The surface covered by the binder combined an acidic helix with a neighboring lysine-bearing loop, and offered exposed phenylalanine rings among the charges. It belonged to a response regulatory domain-containing protein from Bacteroidota, and its partner was a 69-residue helical minibinder. Every structure and binding outcome here came from computation, not experiment.

Target sequence: MNTMGNGFELLLADDDQDDCLFFEEALLELSVSAGLTTVNNGEALLKLLSENNRKLPNALFLDLNMPRKNGADCLVEIRQCNNLKELPIIIYSTSYNPEIANMLFEQGANYYIRKPKTFSNLKKVILRAIELVKGEHNRPPTKDLFLIQP

Starting binder: SLEEVEELIEEYLSNGYLSEGDLDEVFEDDELFEIFLEALIEYAGERVSAREIKYVLFQRRKEFKRRRQ

A model of the two together, with the target as the first chain:
């Protein structure tokens, strides 16, 4: 919704063009003032985040299975950059493996979304993620809030 | 809801428009998938939104293809 660049800005890194379109449609239906930028691979993500004159997004939704550089590798690299240490990162994956999810939490991911099976639930998890990022209670990652469910 | 889309699919299959075995063939082929999707959306009418049907079927198709690897 917000096209003026002074609002809440989301970045989605996901190589699945259909998932990117559904995410955008879900965001438009939510009646929240948030902009969306998408990138389709890990190299493009890291290049965009390294631009010195670019305003950082308020949150990154990060798909794990991307070509060229996967999401887990991107997470590690992002957290090694001092200017990106505070960037809220929401893992956005088709699957959930507790062992992998725990590893991503320890590597500094703030939240984890298992891509829902319905569009209505997609809207709910996106809204909840936005609320968590905006909330004062989410300064550090916490294990009991890590998995976002609709 | 997922239940509503799943009910639509089962109704469609039970009416003989497509056998369950044929659903695998539909998920394998881009053209068959698009035909099935459009047919199911038309069958549903206003009971479930086209976007919900589309999203659910896209997710099921991705899961099907992942299992076949």
């Amino acid at each position: 919704m917000n096209t003026m660049g002074n609002g809440f800005e989301l970045l989605l890194a996901d190589d699945d063009q259909d998932d990117c379109l559904f995410f955008e449609e879900a965001l438009l239906e939510l009646s929240v003032s948030a902009g969306l930028t998408t990138v389709n691979n890990g190299e493009a993500l890291l290049k965009l985040l390294s631009e010195n004159n670019r305003k950082l997004p308020n949150a990154l939704f990060l798909d794990l299975n991307m070509p060229r550089k996967n999401g887990a590798d991107c997470l590690v690299e992002i957290r090694q950059c001092n200017n990106l240490k505070e960037l809220p990162i929401i893992i956005y994956s088709t699957s959930y493996n507790p062992e992998i999810a725990n590893m991503l939490f320890e590597q500094g991911a703030n939240y984890y979304i298992r891509k829902p099976k319905t569009f209505s639930n997609l809207k709910k998890v996106i809204l909840r993620a936005i609320e968590l990022v905006k909330g004062e209670h989410n300064r550090p990652p916490t294990k009991d809030l890590f998995l976002i469910q609709p | 809801s997922l239940e509503e889309v799943e009910e639509l699919i089962e109704e469609y299959l039970s009416n003989g428009y497509l056998s369950e075995g044929d659903l695998d063939e539909v998920f394998e082929d881009d053209e068959l998938f698009e035909i099935f999707l459009e047919a199911l959306i038309e069958y549903a009418g206003e009971r479930v939104s086209a976007r919900e049907i589309k999203y659910v079927l896209f997710q099921r198709r991705k899961e099907f293809k992942r299992r076949r690897q």

The binder made contact mostly through helix 4. Its Tyr55 lay among target Phe22, Phe119, Leu122 and the Pro116–Thr118 loop, hydrogen bonding to the Pro116 backbone. Toward one end, binder Arg51 paired with target Glu25 and Glu29, while binder Glu52 hydrogen bonded to the backbone of target Phe119 and Ser120. Toward the other, binder Phe58, Gln59 and Lys62 faced the target's aspartates. Each mutant was compared with the template, meaning the best design up to that point, and all changes were in the binder.

The first mutant, p.Phe58Tyr, left predicted affinity about the same. Both rings rested against target Asp18 and Phe22, so the added hydroxyl seemed tolerated without being useful. The template kept phenylalanine.

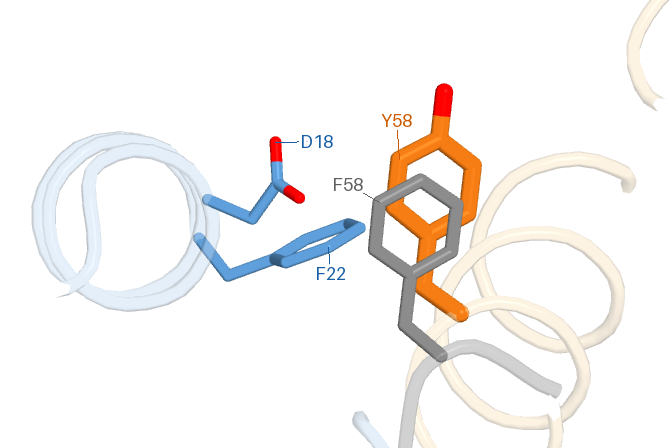
Close-up of p.Phe58Tyr with target Asp18 and Phe22, showing the old side chain in gray, the new one in orange and target residues in blue. Dashes in these pictures mark polar contacts in a single prediction; the text follows the consensus of the predictions, so the two can differ.

The combination p.Ser1Tyr + p.Leu2Val + p.Val56Leu + p.Gln59His was disfavored by the calculation. At the binder's N-terminus, Tyr1 reached target Thr118 and Ser120, and Val2 added Lys117. His59 preserved the hydrogen bond to target Asp19. However, Leu56 lost valine's contact with Thr118 and only grazed Lys117, a possible cost that was not isolated.

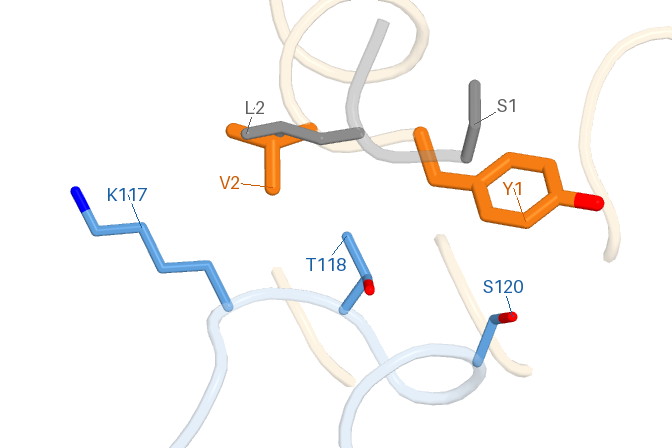
The changes p.Leu2Val and p.Ser1Tyr beside target Lys117, Thr118 and Ser120.

Predicted affinity was lower for p.Leu2Phe + p.Arg51Gln + p.Tyr55Met + p.Val56Gly. Met55 retained most of tyrosine's nonpolar contacts but, lacking a hydroxyl, lost the bond to target Pro116. Gln51 gave up the salt bridges, and both Phe2 and Gly56 loosened the hold on target Thr118. Any of these losses could have contributed.

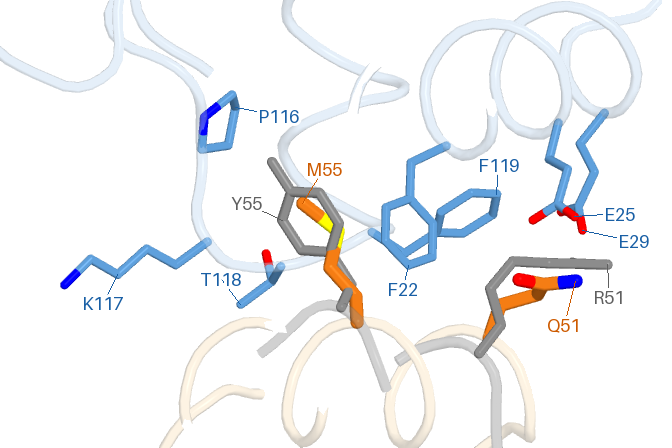
The changes p.Tyr55Met and p.Arg51Gln with target Phe22, Glu25, Glu29 and Pro116–Phe119.

With p.Leu2Gln + p.Tyr55Lys + p.Phe58Leu, predicted affinity was much lower. The binder could not be placed reliably, so its new contacts were unknown. Both aromatic rings against target Phe22 had been removed, and a charged lysine plausibly suited Tyr55's largely nonpolar site poorly.

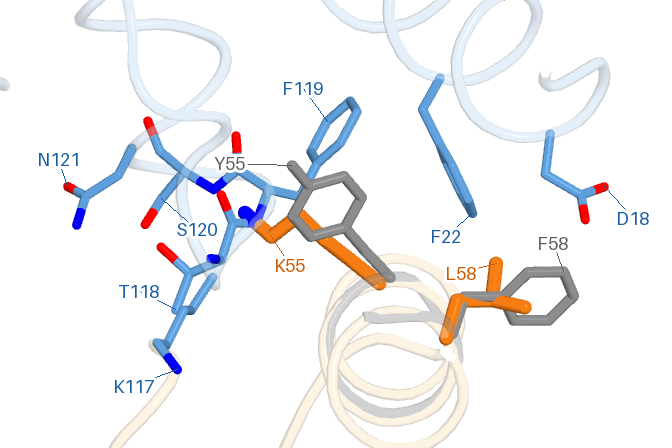
The changes p.Tyr55Lys and p.Phe58Leu, overlaid on the template's pose, near target Asp18, Phe22 and Phe119.

The set p.Leu2Val + p.Arg51Tyr + p.Glu52Asp + p.Lys62Ile was expected to hurt badly. No dependable complex emerged. It removed positive charges that had faced target acids at both ends of the site, and the shorter Asp52 may have struggled to reach the backbone that glutamate had bound.

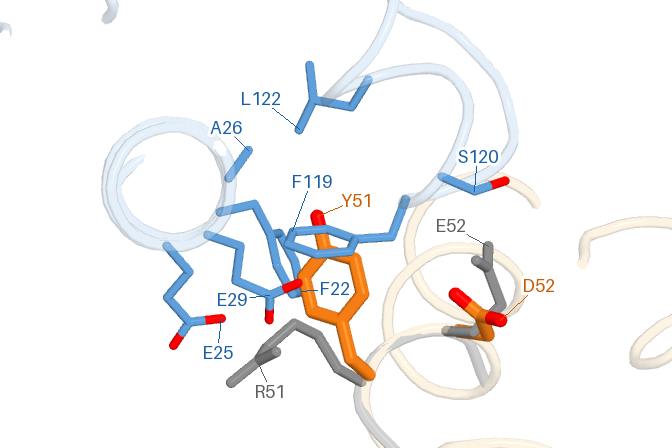
The changes p.Arg51Tyr and p.Glu52Asp, overlaid on the template's pose, near target Glu25, Glu29, Phe119 and Ser120.

The calculation strongly disfavored p.Leu2Ala + p.Glu52Gly + p.Lys54Leu + p.Gln59Arg. The binder's placement was again uncertain. Glycine could not reproduce Glu52's side-chain hydrogen bonds to the target backbone, and it also tends to destabilize helices, making it a reasonable suspect among the four.

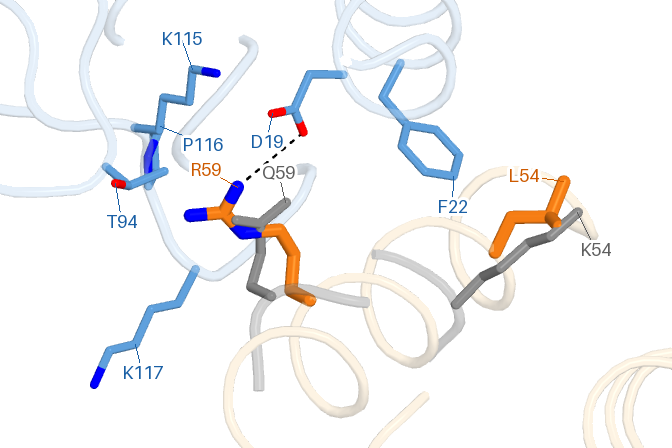
The changes p.Gln59Arg and p.Lys54Leu with target Asp19, Phe22 and Lys115.

For p.Leu2Tyr + p.Tyr55His + p.Val56Ile + p.Phe58Ile, predicted affinity was far lower. There was no trustworthy arrangement to inspect. Histidine is smaller and more polar than tyrosine, and isoleucine lacks phenylalanine's flat face, so the fit around target Phe22 may have suffered.

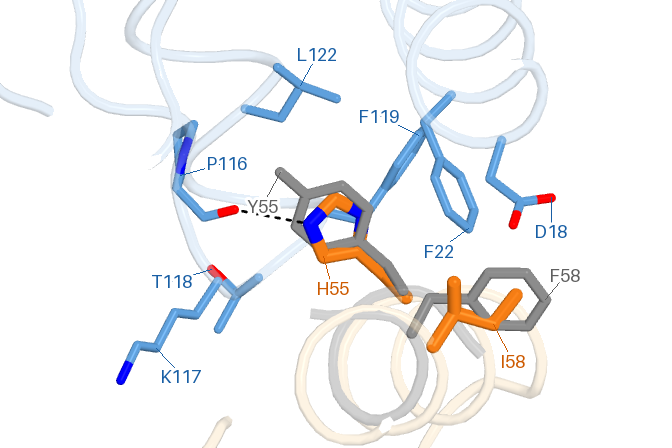
The changes p.Tyr55His and p.Phe58Ile with target Asp18, Phe22, Pro116 and Phe119.

The mutant p.Leu2Tyr + p.Tyr55Lys + p.Gln59Arg was also heavily disfavored by the calculation. Its docking remained unresolved even though binder Phe58 was intact. Lysine at position 55, close to target Lys117, again seemed a poor substitute for the ring.

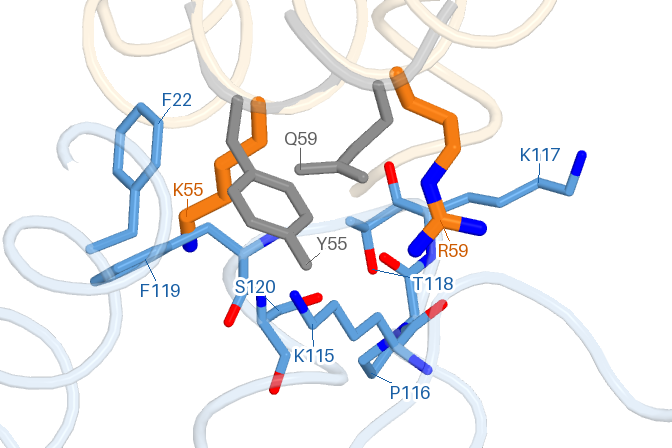
The changes p.Tyr55Lys and p.Gln59Arg, overlaid on the template's pose, near target Phe22, Lys115 and Lys117.

On its own, p.Gln59Arg gave higher predicted affinity. Glutamine's hydrogen bond to target Asp19 became a salt bridge, and arginine lay along target Lys115 despite their like charges. Binder Lys62 lost its own pairing with Asp19 but also left the vicinity of Lys115, while binder Phe58 gained contact with Asp19. A long cation apparently suited this spot, suggesting that the accompanying changes had spoiled the earlier Arg59 mutants. This became the template.

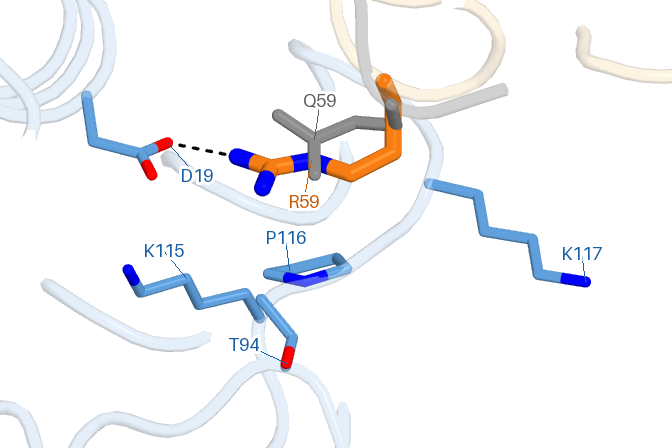
The change p.Gln59Arg with target Asp19, Thr94 and Lys115–Lys117.

Adding p.Ser1Met + p.Val26Ile + p.Val56Ile + p.Phe64Lys was expected to help. Only position 56 touched the target consistently, with the larger isoleucine still against Thr118. Elsewhere, binder Tyr17 gained contact with target Asn121 and Pro150, the backbone of binder Leu18 bonded to Asn121, and binder Leu2 left Lys117. The binder may have settled differently, but no single change could be credited. All four entered the template.

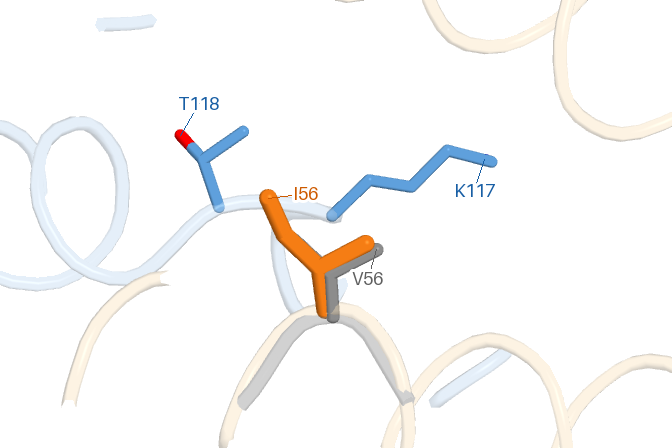
The change p.Val56Ile beside target Lys117 and Thr118.

Predicted affinity was drastically lower with p.Arg51Glu + p.Tyr55Ala + p.Phe58Asn + p.Arg66Lys. No credible binding geometry was found. Both rings on helix 4 were gone, and Glu51 put a negative charge where target Glu25 and Glu29 would probably repel it. Position 66, previously against target Thr94, changed more conservatively.

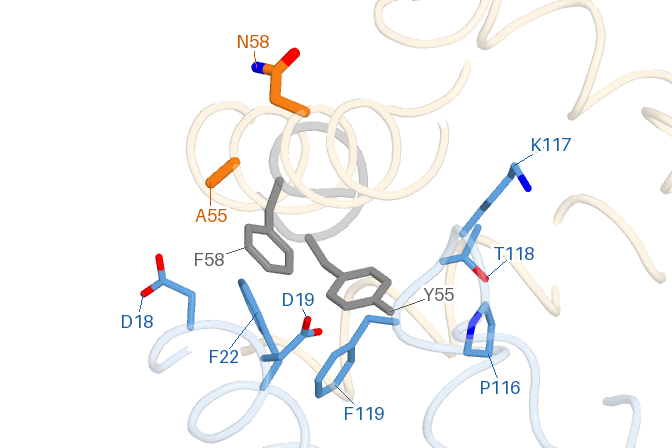
The changes p.Tyr55Ala and p.Phe58Asn, overlaid on the template's pose, near target Asp18, Asp19, Phe22 and Phe119.

The single change p.Arg51Met made little difference to predicted affinity. Methionine lost the salt bridges to target Glu25 and Glu29, but still lay against Glu25 and Phe119 and now reached Phe22. Binder Arg59 also lost a bond to the target's Pro116 backbone. Nonpolar contact apparently could stand in for charge at position 51, though the template retained arginine.

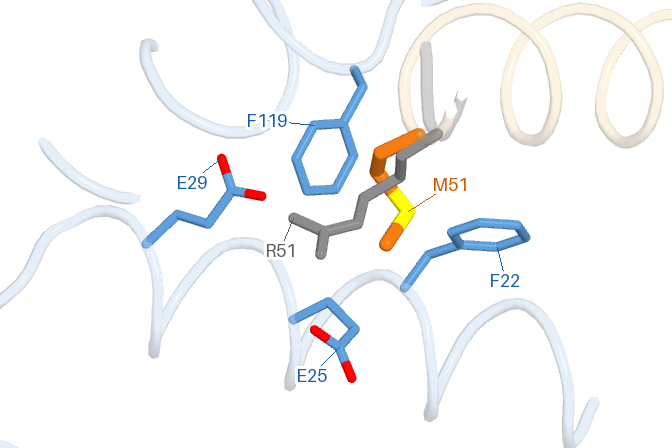
The change p.Arg51Met with target Phe22, Glu25, Glu29 and Phe119.

The calculation came down firmly against p.Tyr55Arg + p.Phe58Tyr + p.Arg66Gln. It offered no reliable placement. Since Tyr58 had been tolerated alone, suspicion fell mainly on the charged Arg55, although the change at position 66 could not be excluded.

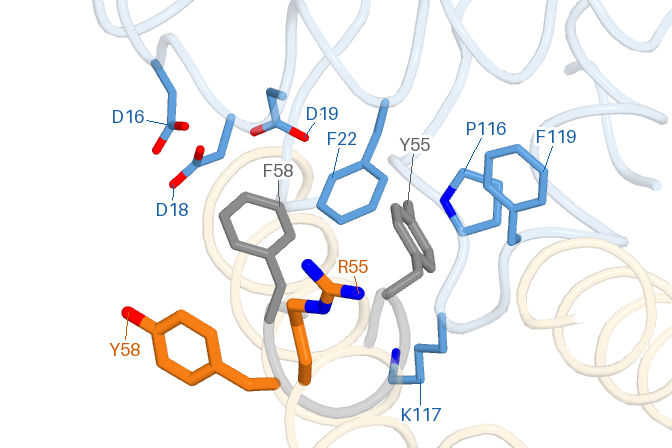
The changes p.Tyr55Arg and p.Phe58Tyr, overlaid on the template's pose, near target Asp19, Phe22 and Pro116.

With p.Glu28Asp + p.Asp29Ser + p.Lys54Glu, predicted affinity was essentially unchanged. Binder positions 28 and 29, in helix 2 and the following loop, stayed off the interface. Glu54 leaned on target Phe22, which lysine had only brushed. This peripheral position seemed to accept either charge, and the template stood.

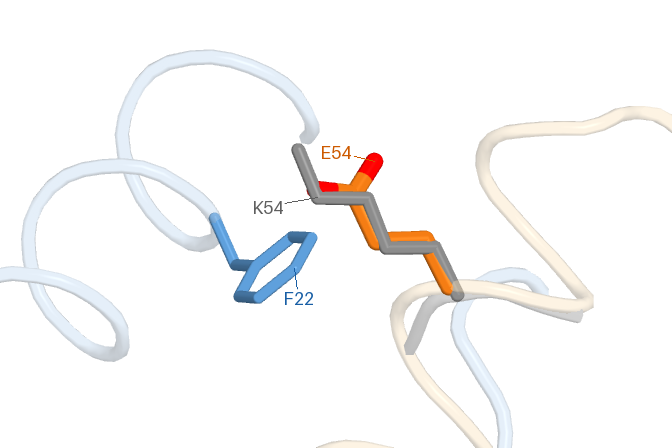
The change p.Lys54Glu beside target Phe22.

A large drop in predicted affinity followed p.Phe27Tyr + p.Tyr55Asn + p.Phe58Leu + p.Arg59Met. The binder adopted a different pose. Asn55 moved over to target Glu25 and Phe119, while Met59 took much of tyrosine's former site and lost the Asp19 salt bridge. Leu58 kept only Phe22, and Tyr27 lost target Lys117. Filling the central site with another nonpolar side chain apparently could not make up for these losses.

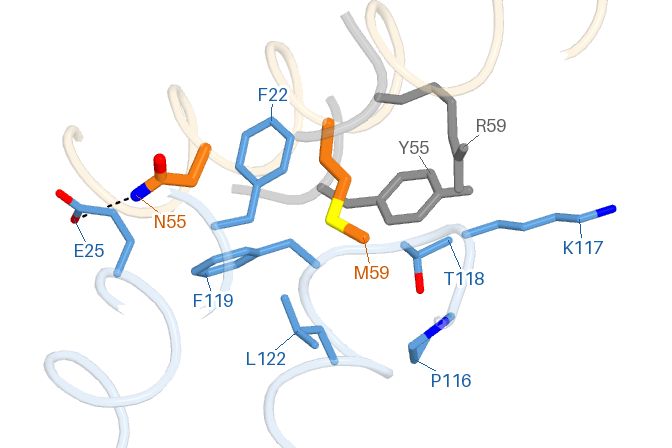
The changes p.Arg59Met and p.Tyr55Asn, with the template overlaid on the mutant's pose, near target Phe22, Glu25 and Phe119.

The set p.Tyr17His + p.Leu23Met + p.Ile56Lys + p.Phe58Met was expected to hurt greatly. His17 lost target Asn121, Lys124 and Pro150, and Met23 lost Lys117 and Thr118. Lys56 left Thr118, and Met58 no longer reached Asp16 or Asp19. Binder Leu18 and Glu20 also lost contacts. A new salt bridge from binder Lys62 to target Asp18 seemed too little to offset this release of helix 2 and the preceding loop.

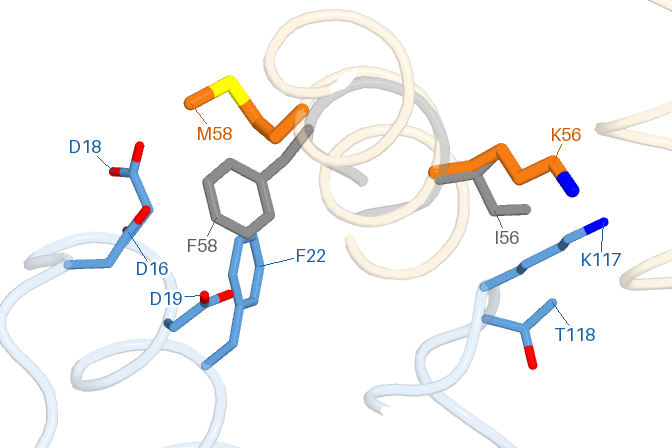
The changes p.Phe58Met and p.Ile56Lys with target Asp16, Asp19, Phe22 and Thr118.

The calculation favored p.Ser14Glu + p.Gly21Asp + p.Leu40Met. These positions, in helices 1, 2 and 3, had no lasting target contact before or after, and binder Tyr17 actually lost its contact with target Asn121. The contacts therefore did not explain the gain, although replacing a helical glycine might have steadied the fold. All three were carried into the template.

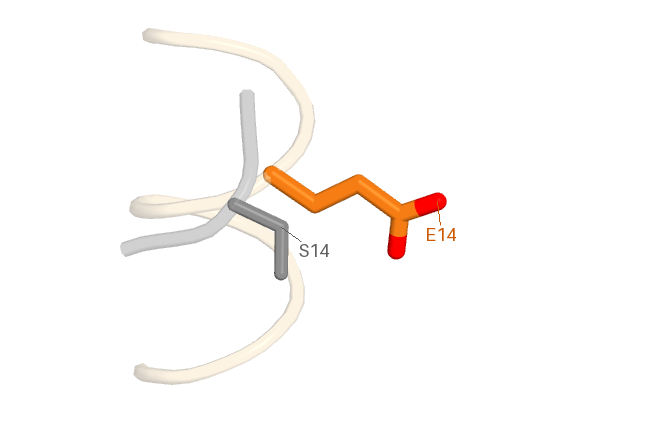
The change p.Ser14Glu, with no target residue close enough to be drawn.

Predicted affinity was much lower for p.Leu23Met + p.Phe27Tyr + p.Glu63Lys. All three positions had touched target Lys117, and none did afterward. Reversing the charge at position 63 removed a salt bridge and probably introduced repulsion. As in the earlier Met23 mutant, binder Leu18 and Glu20 lost contacts too, suggesting that helix 2 needed a close fit to the target loop.

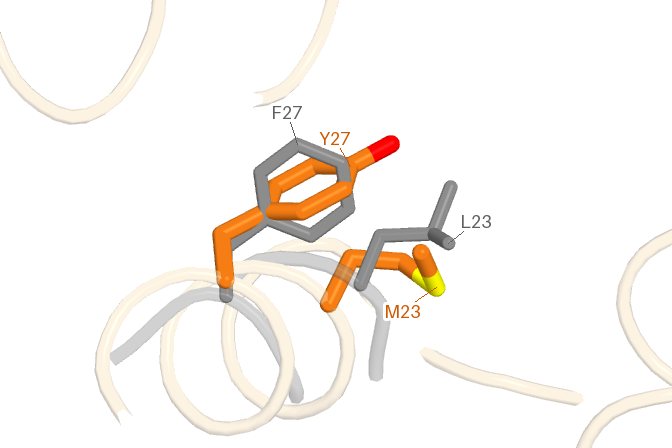
The changes p.Leu23Met and p.Phe27Tyr, with the template overlaid on the mutant's pose and no target residue close enough to be drawn.

The mutant p.Arg51Tyr + p.Ile56Phe + p.Glu63Asn was strongly disfavored by the calculation. Tyr51 traded its salt bridges for a hydrogen bond to target Glu25 and contact with Phe22. Phe56 still met target Thr118, but binder Glu52 no longer did, and Asn63 lost the pairing with Lys117. Because Met51 had managed without salt bridges, aromatic bulk or the loss of Glu63 seemed likelier explanations.

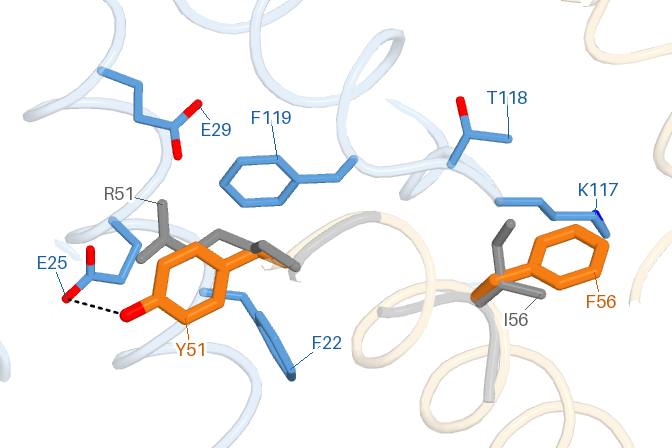
The changes p.Arg51Tyr and p.Ile56Phe with target Phe22, Glu25, Thr118 and Phe119.

The best design overall carried p.Ser1Met + p.Ser14Glu + p.Gly21Asp + p.Val26Ile + p.Leu40Met + p.Val56Ile + p.Gln59Arg + p.Phe64Lys. Its predicted affinity was far higher than the starting binder's, and its interface was modelled with confidence.

Final binder: MLEEVEELIEEYLENGYLSEDDLDEIFEDDELFEIFLEAMIEYAGERVSAREIKYILFRRRKEKKRRRQ

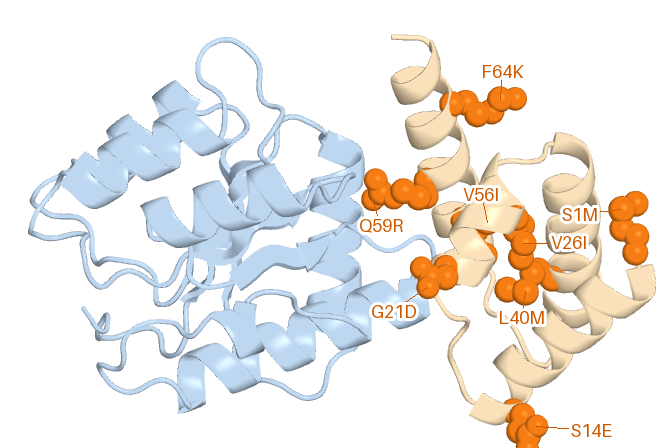
The whole final complex, with the target in pale blue, the binder in pale orange and side chains that differ from the start as orange spheres.

For this target, the predictions favored a binder centered on Tyr55, with its ring among target Phe22, Phe119 and Leu122 and a hydrogen bond to the Pro116 backbone. Every mutant replacing it fared worse, though each carried other changes. Around it, the preferred binder had phenylalanine or tyrosine at 58, isoleucine or valine at 56 against target Thr118, and Glu52 reaching the target backbone. Position 51 accepted a long, flexible arginine or methionine.

The predictions also favored matching the target's charges. Binder Arg59, the only improvement shown in isolation, paired with target Asp19, and binder Lys62 with Asp16. Target Lys117 was met by binder Asp24 and Glu63 and flanked by binder Leu23 and Phe27, with binder Asp24 also reaching target Arg114 and binder Glu20 bonding to the Lys117 backbone. Judging from combined changes, the things to avoid were charged or small residues at 55, nonaromatic residues at 58, a shortened side chain at 52, and disruption of the group surrounding target Lys117.